What makes an antibody VH/VL pair a better binder for a DUF4404 family protein from Chloroflexota?

Target, a DUF4404 family protein (possibly one domain of it): MAPEPLKKLQQEIEKTQASNDEQAASMADLRDHIQRAIDEPENAPGLLEALRDSFAQFQADHPQLAAAIQSAVDFLAESGV
Starting VH and VL: VH: EVQLQESGAELMKPGASVKISCKATGYTFTNLWIEWIKQRPGHSLEWIGEINPNSGKTYYNEKVKGKVTFTADASSNTAYMQLSSLTSEDSAVYYCARNGDFDSYWGQGTTLTVSS VL: DIELTQSPATLSVTPGDSVSLSCRASQSVYNALHWYQQKSHESPRLLIKYTSNLASGIPSRFSGSGSGTDFTLSINSVETEDFGVYFCQQDLYEPATFGGGTKLDIK

Backbone model:
């Protein structure tokens, strides 16, 4: 079962229509990283890095996705990642 | 201009079912999710759930599981909410809404009254 | 569920007064806190999205501030058209939830 912050992040990615090709590629990359971290906890550092790298590009256009990213970053950091 | 137009007020008996409609104009219907909100007299607003009009995917508040069914018809730009096994607790105004990242548009509300 | 606690429940003021309405979340919702106005027999109207972003067509006498768990809606120089009920809402966590509302009444 996925942790609630990661589950919410998956939902927000699904609800978000990318504004450009760079955002679309980043969202696809996040989908993969989220699933890998859910499947294997040792993949969590890779997800944390990907979330931090992507945050800024969504902050202006997609504030709901950005908030979900921030929530997931905090969850992972609190978990010792 | 974005507009959500809901169906008219309903007077229903306990145990019946009702289907409320929400017709959207002024934007591409399939691009944004439609949300449904309940407001009982003297109570705050309660989120019921949402539907993706493109895929038909739904999320429901766990509190209404089994009570509510959402559907959407892209050819008519209309979303629907069906409530079943009506009780007096279902008496409320029901809103549909479309929330974008920076805006929010609401229907005018549908008043549902359930009485014996 | 995230509980949003609004205070005061009712606020009676004279036009021209400045007021602040409080919304406290039971856990951090970051900036995903929105404010609505609802007048009698009308649907809610968006005032502020994401803590402080004024919605289109909303007068500049409305402003929002806060973060995390504590949020404030401010109205500078209340006008007669501002009387009604104000709700805060979070939609970061499912289910989306609303506060109980603050009724702004004429004194």
């Amino acid at each position: 079962m996925a942790p609630e912050p990661l589950k919410k992040l998956q939902q927000e990615i699904e609800k978000t229509q990318a504004s450009n090709d760079e955002q679309a590629a980043s969202m696809a990359d996040l989908r993969d990283h989220i699933q890998r971290a859910i499947d294997e906890p040792e993949n969590a550092p890779g997800l944390l890095e990907a979330l931090r790298d992507s945050f800024a590009q969504f902050q202006a256009d997609h504030p709901q996705l950005a908030a979900a990213i921030q929530s997931a970053v905090d969850f992972l950091a609190e978990s010792g990642v | 201009e974005v507009q959500l137009q809901e169906s008219g007020a309903e007077l229903m008996k306990p145990g019946a079912s009702v289907k409320i409609s929400c017709k959207a104009t002024g934007y591409t219907f399939t691009n944004l999710w439609i949300e449904w909100i309940k407001q009982r007299p003297g109570h705050s607003l309660e989120w019921i759930g949402e539907i993706n009009p493109n895929s038909g995917k739904t999320y429901y508040n766990e509190k209404v599981k089994g009570k509510v069914t959402f559907t959407a018809d892209a050819s008519s730009n209309t979303a629907y909410m069906q409530l079943s096994s009506l009780t007096s607790e279902d008496s409320a105004v029901y809103y549909c809404a479309r929330n974008g990242d920076f805006d929010s548009y609401w229907g005018q509300g549908t008043t549902l009254t359930v009485s014996s | 569920d995230i509980e949003l606690t609004q205070s005061p429940a009712t606020l009676s003021v004279t036009p021209g007064d400045s007021v602040s309405l409080s919304c406290r979340a039971s856990q951090s919702v970051y900036n995903a806190l929105h404010w609505y106005q609802q007048k009698s027999h009308e649907s809610p109207r968006l005032l502020i999205k994401y803590t402080s972003n004024l919605a289109s067509g909303i007068p500049s006498r409305f402003s929002g501030s806060g973060s995390g768990t504590d949020f404030t809606l401010s109205i500078n120089s209340v006008e007669t058209e501002d009387f009604g009920v104000y709700f805060c809402q979070q939609d970061l966590y499912e289910p989306a939830t609303f506060g109980g509302g603050t009724k702004l009444d004429i004194k």

Nothing here was measured: the structures, contacts and binding outcomes were all computed, so read every effect as a prediction. Residues are numbered sequentially along each chain shown.

The site was mostly helical. One stretch ran from target Glu4 to Gln17 and was rich in charge, with Lys7, Lys8, Glu12, Glu14 and Lys15. The other ran from Gln59 to Glu78 and mixed small or greasy residues (Pro63, Ala67, Phe75) with polar ones (Gln64, Gln70, Ser71, Asp74). In the starting model, VH mainly worked the first stretch, where Glu50 paired with target Lys15 and Lys57 with target Glu14. VL Tyr30, Tyr50 and Leu92 leaned on the second. Each round below changed the template, meaning the best design so far.

Round one. Consider VL asparagine 31 to tyrosine, which was predicted to improve binding, so it joined the template. Asn31, in CDR-L1, had only grazed target Ala67. Tyr31 packed against Pro63 and Ala67 and hydrogen-bonded to their backbones. The likely reason is that a larger aromatic ring covered more of this greasy patch.

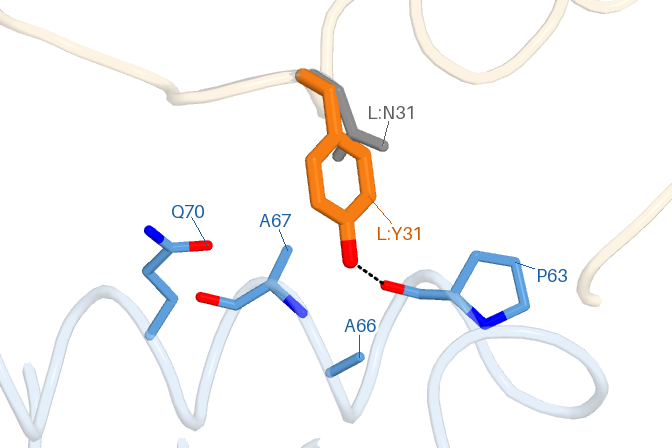
VL asparagine 31 to tyrosine, with the old side chain in gray, the new one in orange and target Pro63, Ala66, Ala67 and Gln70 in blue. Each close-up shows one of several predicted models, with close polar atoms joined by dashes; some don't hold up in repeat predictions, and the text doesn't count them.

Round two. I'd have called VL tyrosine 30 to leucine plus VL tyrosine 31 to asparagine a loser for predicted binding, and the template stayed put. Leu30 still packed on target Gln70 and Ser71 and picked up Ala67, but it lost Asp74, including a hydrogen bond that leucine's side chain cannot make. Asn31 went back to grazing Ala67. The two swaps came together, so the blame can't be divided.

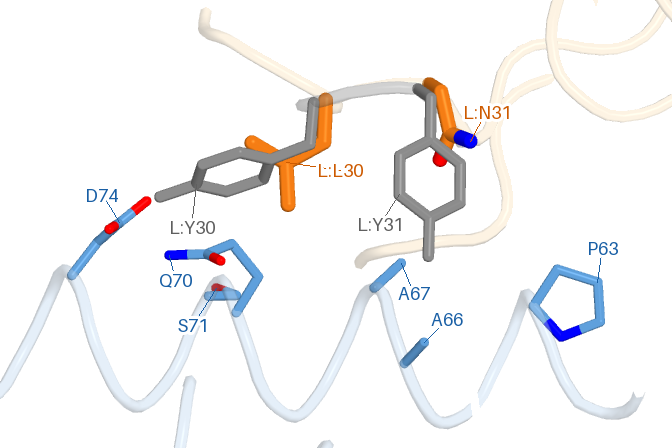
VL tyrosine 30 to leucine and tyrosine 31 to asparagine, beside target Pro63, Ala66, Ala67, Gln70, Ser71 and Asp74.

Round three. Taken on its own, VH glycine 100 to arginine appeared to favor binding in the predictions, and it was carried forward. Gly100, in CDR-H3, had no steady contact. Arg100 formed a salt bridge with target Glu12 and packed on Lys15 and Gln64. Opposite charges probably helped, but the whole pose shifted too, so the gain may not be all arginine's.

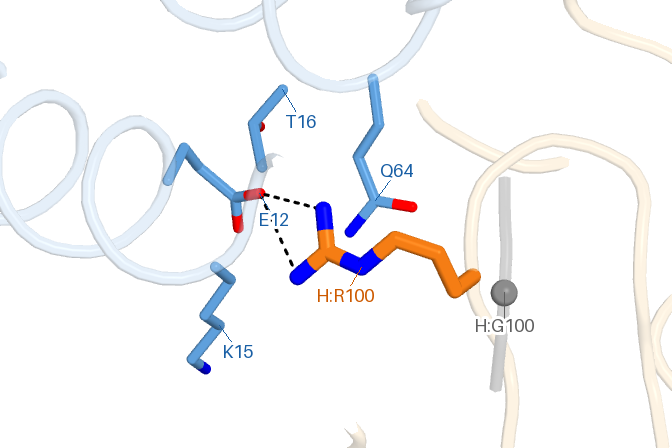
VH glycine 100 to arginine, beside target Glu12, Lys15, Thr16 and Gln64.

Round four. Consider VH tryptophan 33 to histidine together with VL aspartate 91 to tryptophan, which was predicted to worsen binding by a wide margin, so neither was kept. Trp33 had packed on target Lys15, and Asp91 had paired with Lys8. The modelled complex for the double variant was too uncertain to read new contacts from. Losing the negative charge facing Lys8 may have hurt, but the swaps weren't separated.

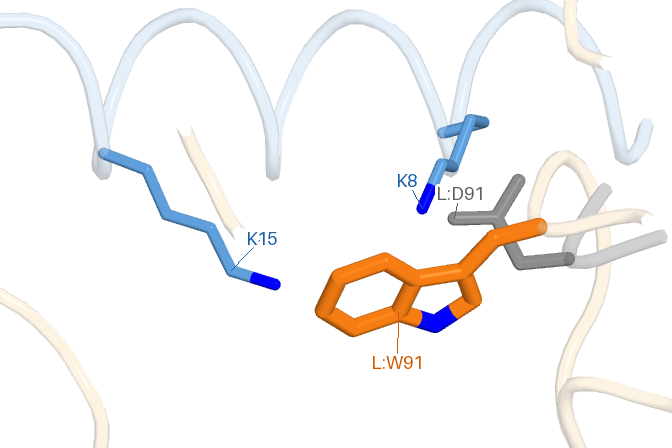
VL aspartate 91 to tryptophan, laid onto the earlier design's pose, with target Lys8 and Lys15.

Round five. I'd have called VH asparagine 31 to tyrosine a loser for predicted binding, and the template kept its asparagine. In CDR-H1, Asn31 had packed on target Lys15 and hydrogen-bonded to its backbone. Tyr31 packed on Gln17 instead. The lost polar contact is a plausible reason, and extra aromatic bulk did not make up for it here.

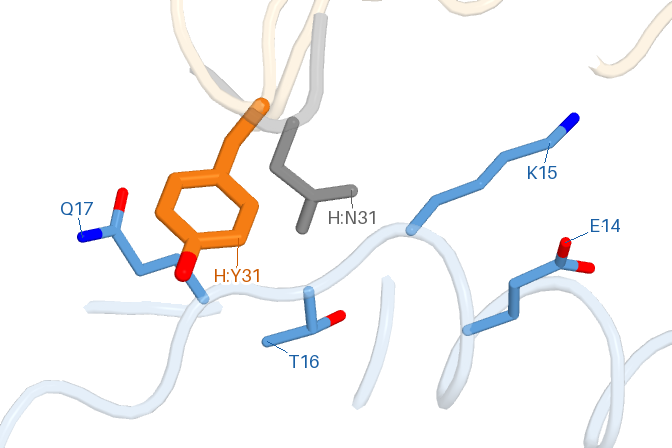
VH asparagine 31 to tyrosine, beside target Glu14, Lys15, Thr16 and Gln17.

Round six. Taken on its own, VH threonine 30 to glutamate appeared to be binding-neutral in the predictions, and it was not adopted. Both side chains only skimmed target Gln17, at the rim of the site. With so little contact before or after, the added charge probably had little to act on.

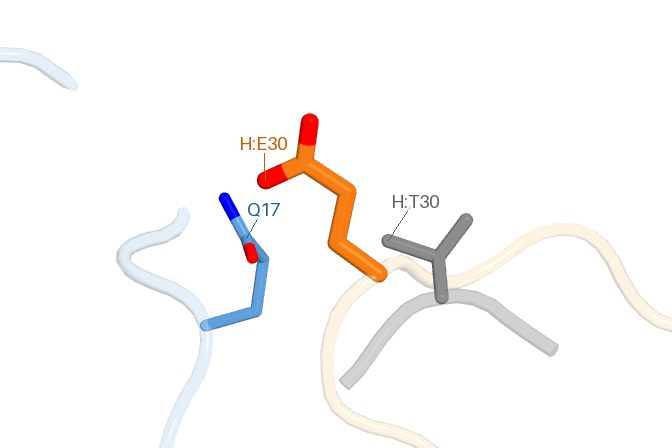
VH threonine 30 to glutamate, beside target Gln17.

Round seven. Consider VL tyrosine 31 to asparagine, this time alone, which was predicted to worsen binding, so Tyr31 stayed. Since the shift in round three, Tyr31 had packed on target Gln70, Ser71 and Asp74, with hydrogen bonds to the last two. Asn31 only brushed Ala67, and neighboring VL Tyr30 lost contacts with Pro5, Phe75 and Glu78. Asparagine was probably too small to fill the space.

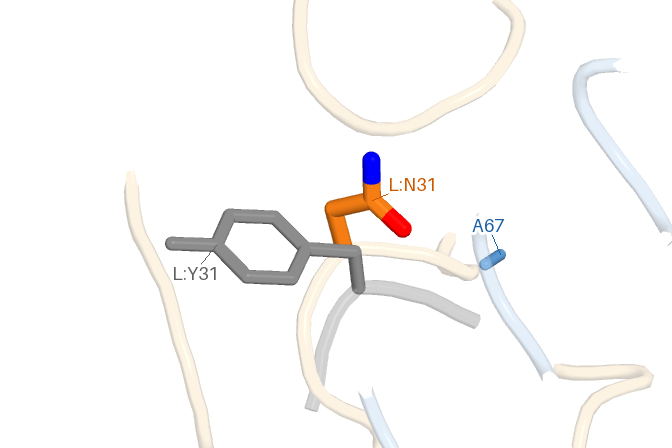
VL tyrosine 31 to asparagine, with the old binder laid onto the new pose, beside target Ala67.

Round eight. I'd have called VL threonine 51 to isoleucine plus VL tyrosine 93 to aspartate a winner for predicted binding, and both entered the template. Residue 51 had no steady target contact either way. Tyr93, in CDR-L3, had packed on target Glu4. Asp93 still did, despite the like charge, and gained a salt bridge with Lys7. That pairing may have helped, though the contribution of each swap is unknown.

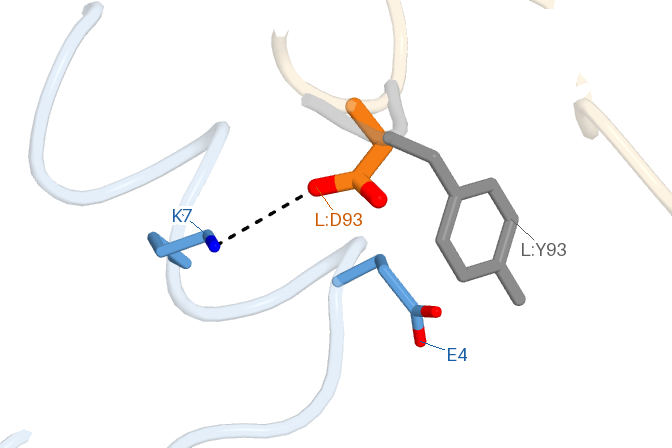
VL tyrosine 93 to aspartate, beside target Glu4 and Lys7.

Round nine. Taken on its own, VL tyrosine 31 to arginine appeared to disfavor binding in the predictions, and it was dropped. Arg31 formed a salt bridge with target Asp74 and kept the packing on Gln70 and the backbone hydrogen bond to Ser71. It lost the packing on Ser71 and Asp74. Charge pairing apparently did not replace the aromatic ring's surface.

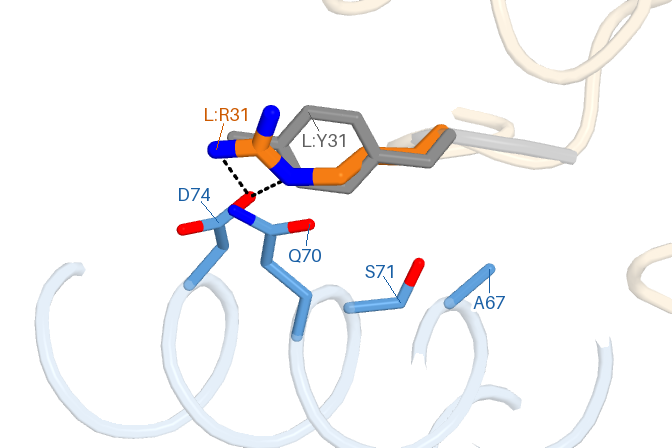
VL tyrosine 31 to arginine, beside target Ala67, Gln70, Ser71 and Asp74.

Round ten. Consider VH aspartate 101 to arginine, which was predicted to worsen binding by a wide margin, so Asp101 stayed. Both residues packed on target Pro63 and made a backbone hydrogen bond to Gln64. Only aspartate's side chain also hydrogen-bonded to the backbone of Gln64. Losing that bond may be part of the story, though it seems a small change for so large a drop.

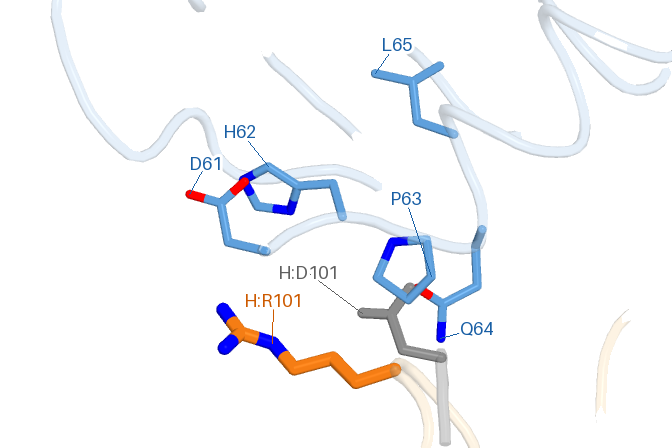
VH aspartate 101 to arginine, beside target Asp61, His62, Pro63, Gln64 and Leu65.

Round eleven. I'd have called VL tyrosine 30 to arginine plus VL aspartate 93 to threonine a heavy loser for predicted binding, and neither was kept. Arg30 gained a salt bridge with target Glu78 but lost its packing on Pro5 and Phe75, while Thr93 lost the pairing with Lys7. A charged side chain probably suits the greasy part of that pocket poorly, but the pair can't be untangled.

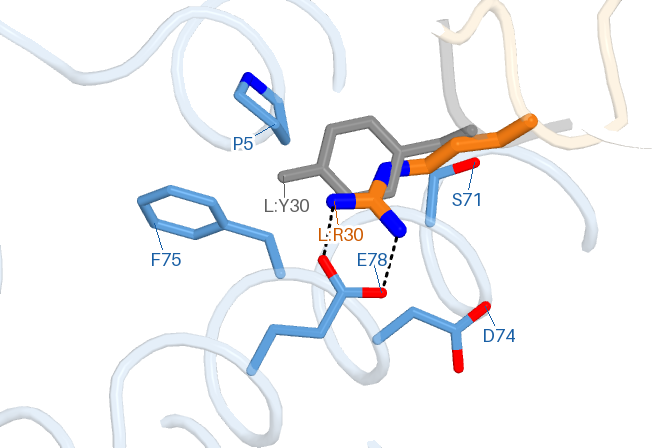
VL tyrosine 30 to arginine, beside target Pro5, Ser71, Asp74, Phe75 and Glu78.

Round twelve. Taken on its own, VL tyrosine 30 to tryptophan appeared to disfavor binding strongly in the predictions, and the template was unchanged. Tyr30 had touched target Pro5, Ser71, Asp74, Phe75 and Glu78. Trp30 packed only on Gln70 and Asp74. The larger ring system probably did not fit where tyrosine had.

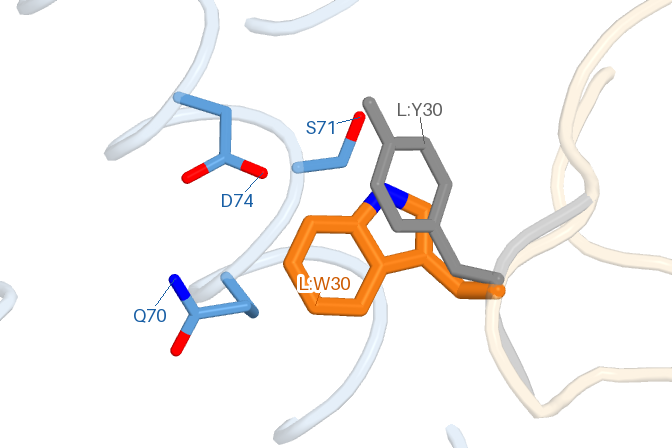
VL tyrosine 30 to tryptophan, with the old binder laid onto the new pose, beside target Gln70, Ser71 and Asp74.

Round thirteen. Consider VL tyrosine 31 to phenylalanine together with VL aspartate 93 to phenylalanine, which was predicted to leave binding about the same, so neither was adopted. Phe31 moved to a greasy patch of target Phe55, Pro63, Ala66 and Ala67, giving up the hydrogen bonds to Ser71 and Asp74. Phe93 barely reached Ser71 and lost Lys7. New greasy packing may have offset the lost polar contacts.

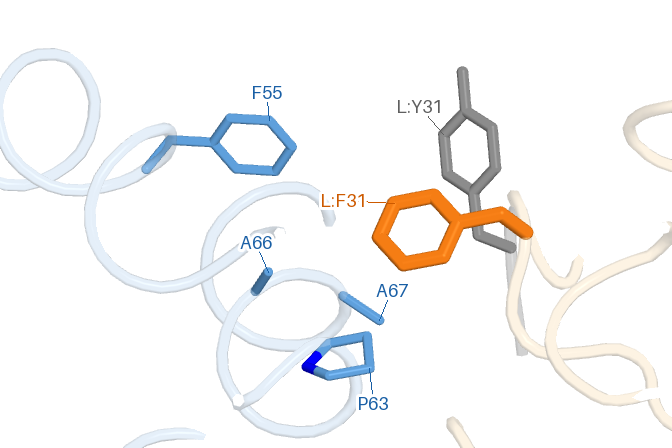
VL tyrosine 31 to phenylalanine, with the old binder laid onto the new pose, beside target Phe55, Pro63, Ala66 and Ala67.

Round fourteen. I'd have called VL tyrosine 50 to histidine plus VL glutamate 94 to aspartate a winner for predicted binding, and both were carried forward. Yet His50 kept only the packing on target Gln64 and Ala67, losing Pro63 and the hydrogen bonds to Gln64, and Asp94 lost Glu94's hydrogen bond to Gln11. The contacts don't explain this gain.

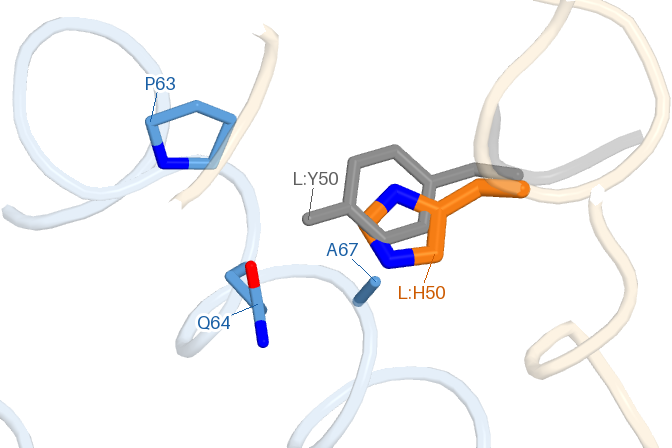
VL tyrosine 50 to histidine, beside target Pro63, Gln64 and Ala67.

Round fifteen. Taken on its own, VH proline 53 to valine appeared to favor binding in the predictions, and it was kept. Neither residue had a steady target contact. Nearby, VH Thr30 gained a hydrogen bond to target Gln17, and Asn31 and Trp33 gained ones to the backbone of Lys15. The benefit may therefore have been indirect.

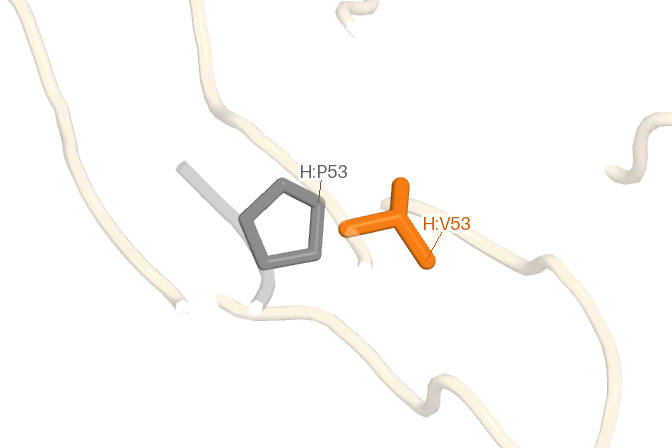
VH proline 53 to valine, with no target residue close enough to be drawn.

The template after round fifteen was the best design overall, predicted to bind far better than the start. It carried VH Arg100 and Val53, and VL Tyr31, Ile51, Asp93, His50 and Asp94.
Final VH and VL: VH: EVQLQESGAELMKPGASVKISCKATGYTFTNLWIEWIKQRPGHSLEWIGEINVNSGKTYYNEKVKGKVTFTADASSNTAYMQLSSLTSEDSAVYYCARNRDFDSYWGQGTTLTVSS VL: DIELTQSPATLSVTPGDSVSLSCRASQSVYYALHWYQQKSHESPRLLIKHISNLASGIPSRFSGSGSGTDFTLSINSVETEDFGVYFCQQDLDDPATFGGGTKLDIK

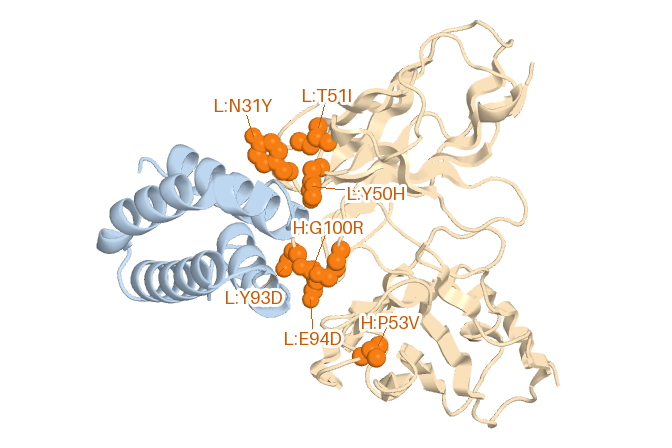
The whole final complex, with the target in pale blue, the binder in pale orange and side chains that differ from the start as orange spheres.

So what did this target want, as far as the predictions go? At VL 30 they favored tyrosine, which reached greasy Pro5 and Phe75 as well as polar Glu78. Tryptophan did much worse alone, and leucine and arginine did worse in pairs. At VL 31 they favored an aromatic side chain: asparagine and arginine lost out to tyrosine, while phenylalanine held level, though only alongside a second swap.

On VH, the predictions favored arginine at 100, near target Glu12, aspartate at 101, against Gln64, and a small polar asparagine at 31, by the backbone of Lys15. VH Glu50 and Lys57 matched the charges of target Lys15 and Glu14, but were never varied. I'd also keep VH Trp33 and VL Asp91, with the caveat that they were only tested together.

VL 93 is less settled. Aspartate arrived in a successful pair, but phenylalanine in another pair cost nothing clear. VL His50 and Asp94 are likewise unseparated, and VH Val53 helped without touching the target. What to avoid, on these predictions, is trading the VL tyrosines for a charge, even one that finds a partner, or assuming that a bigger aromatic always packs better.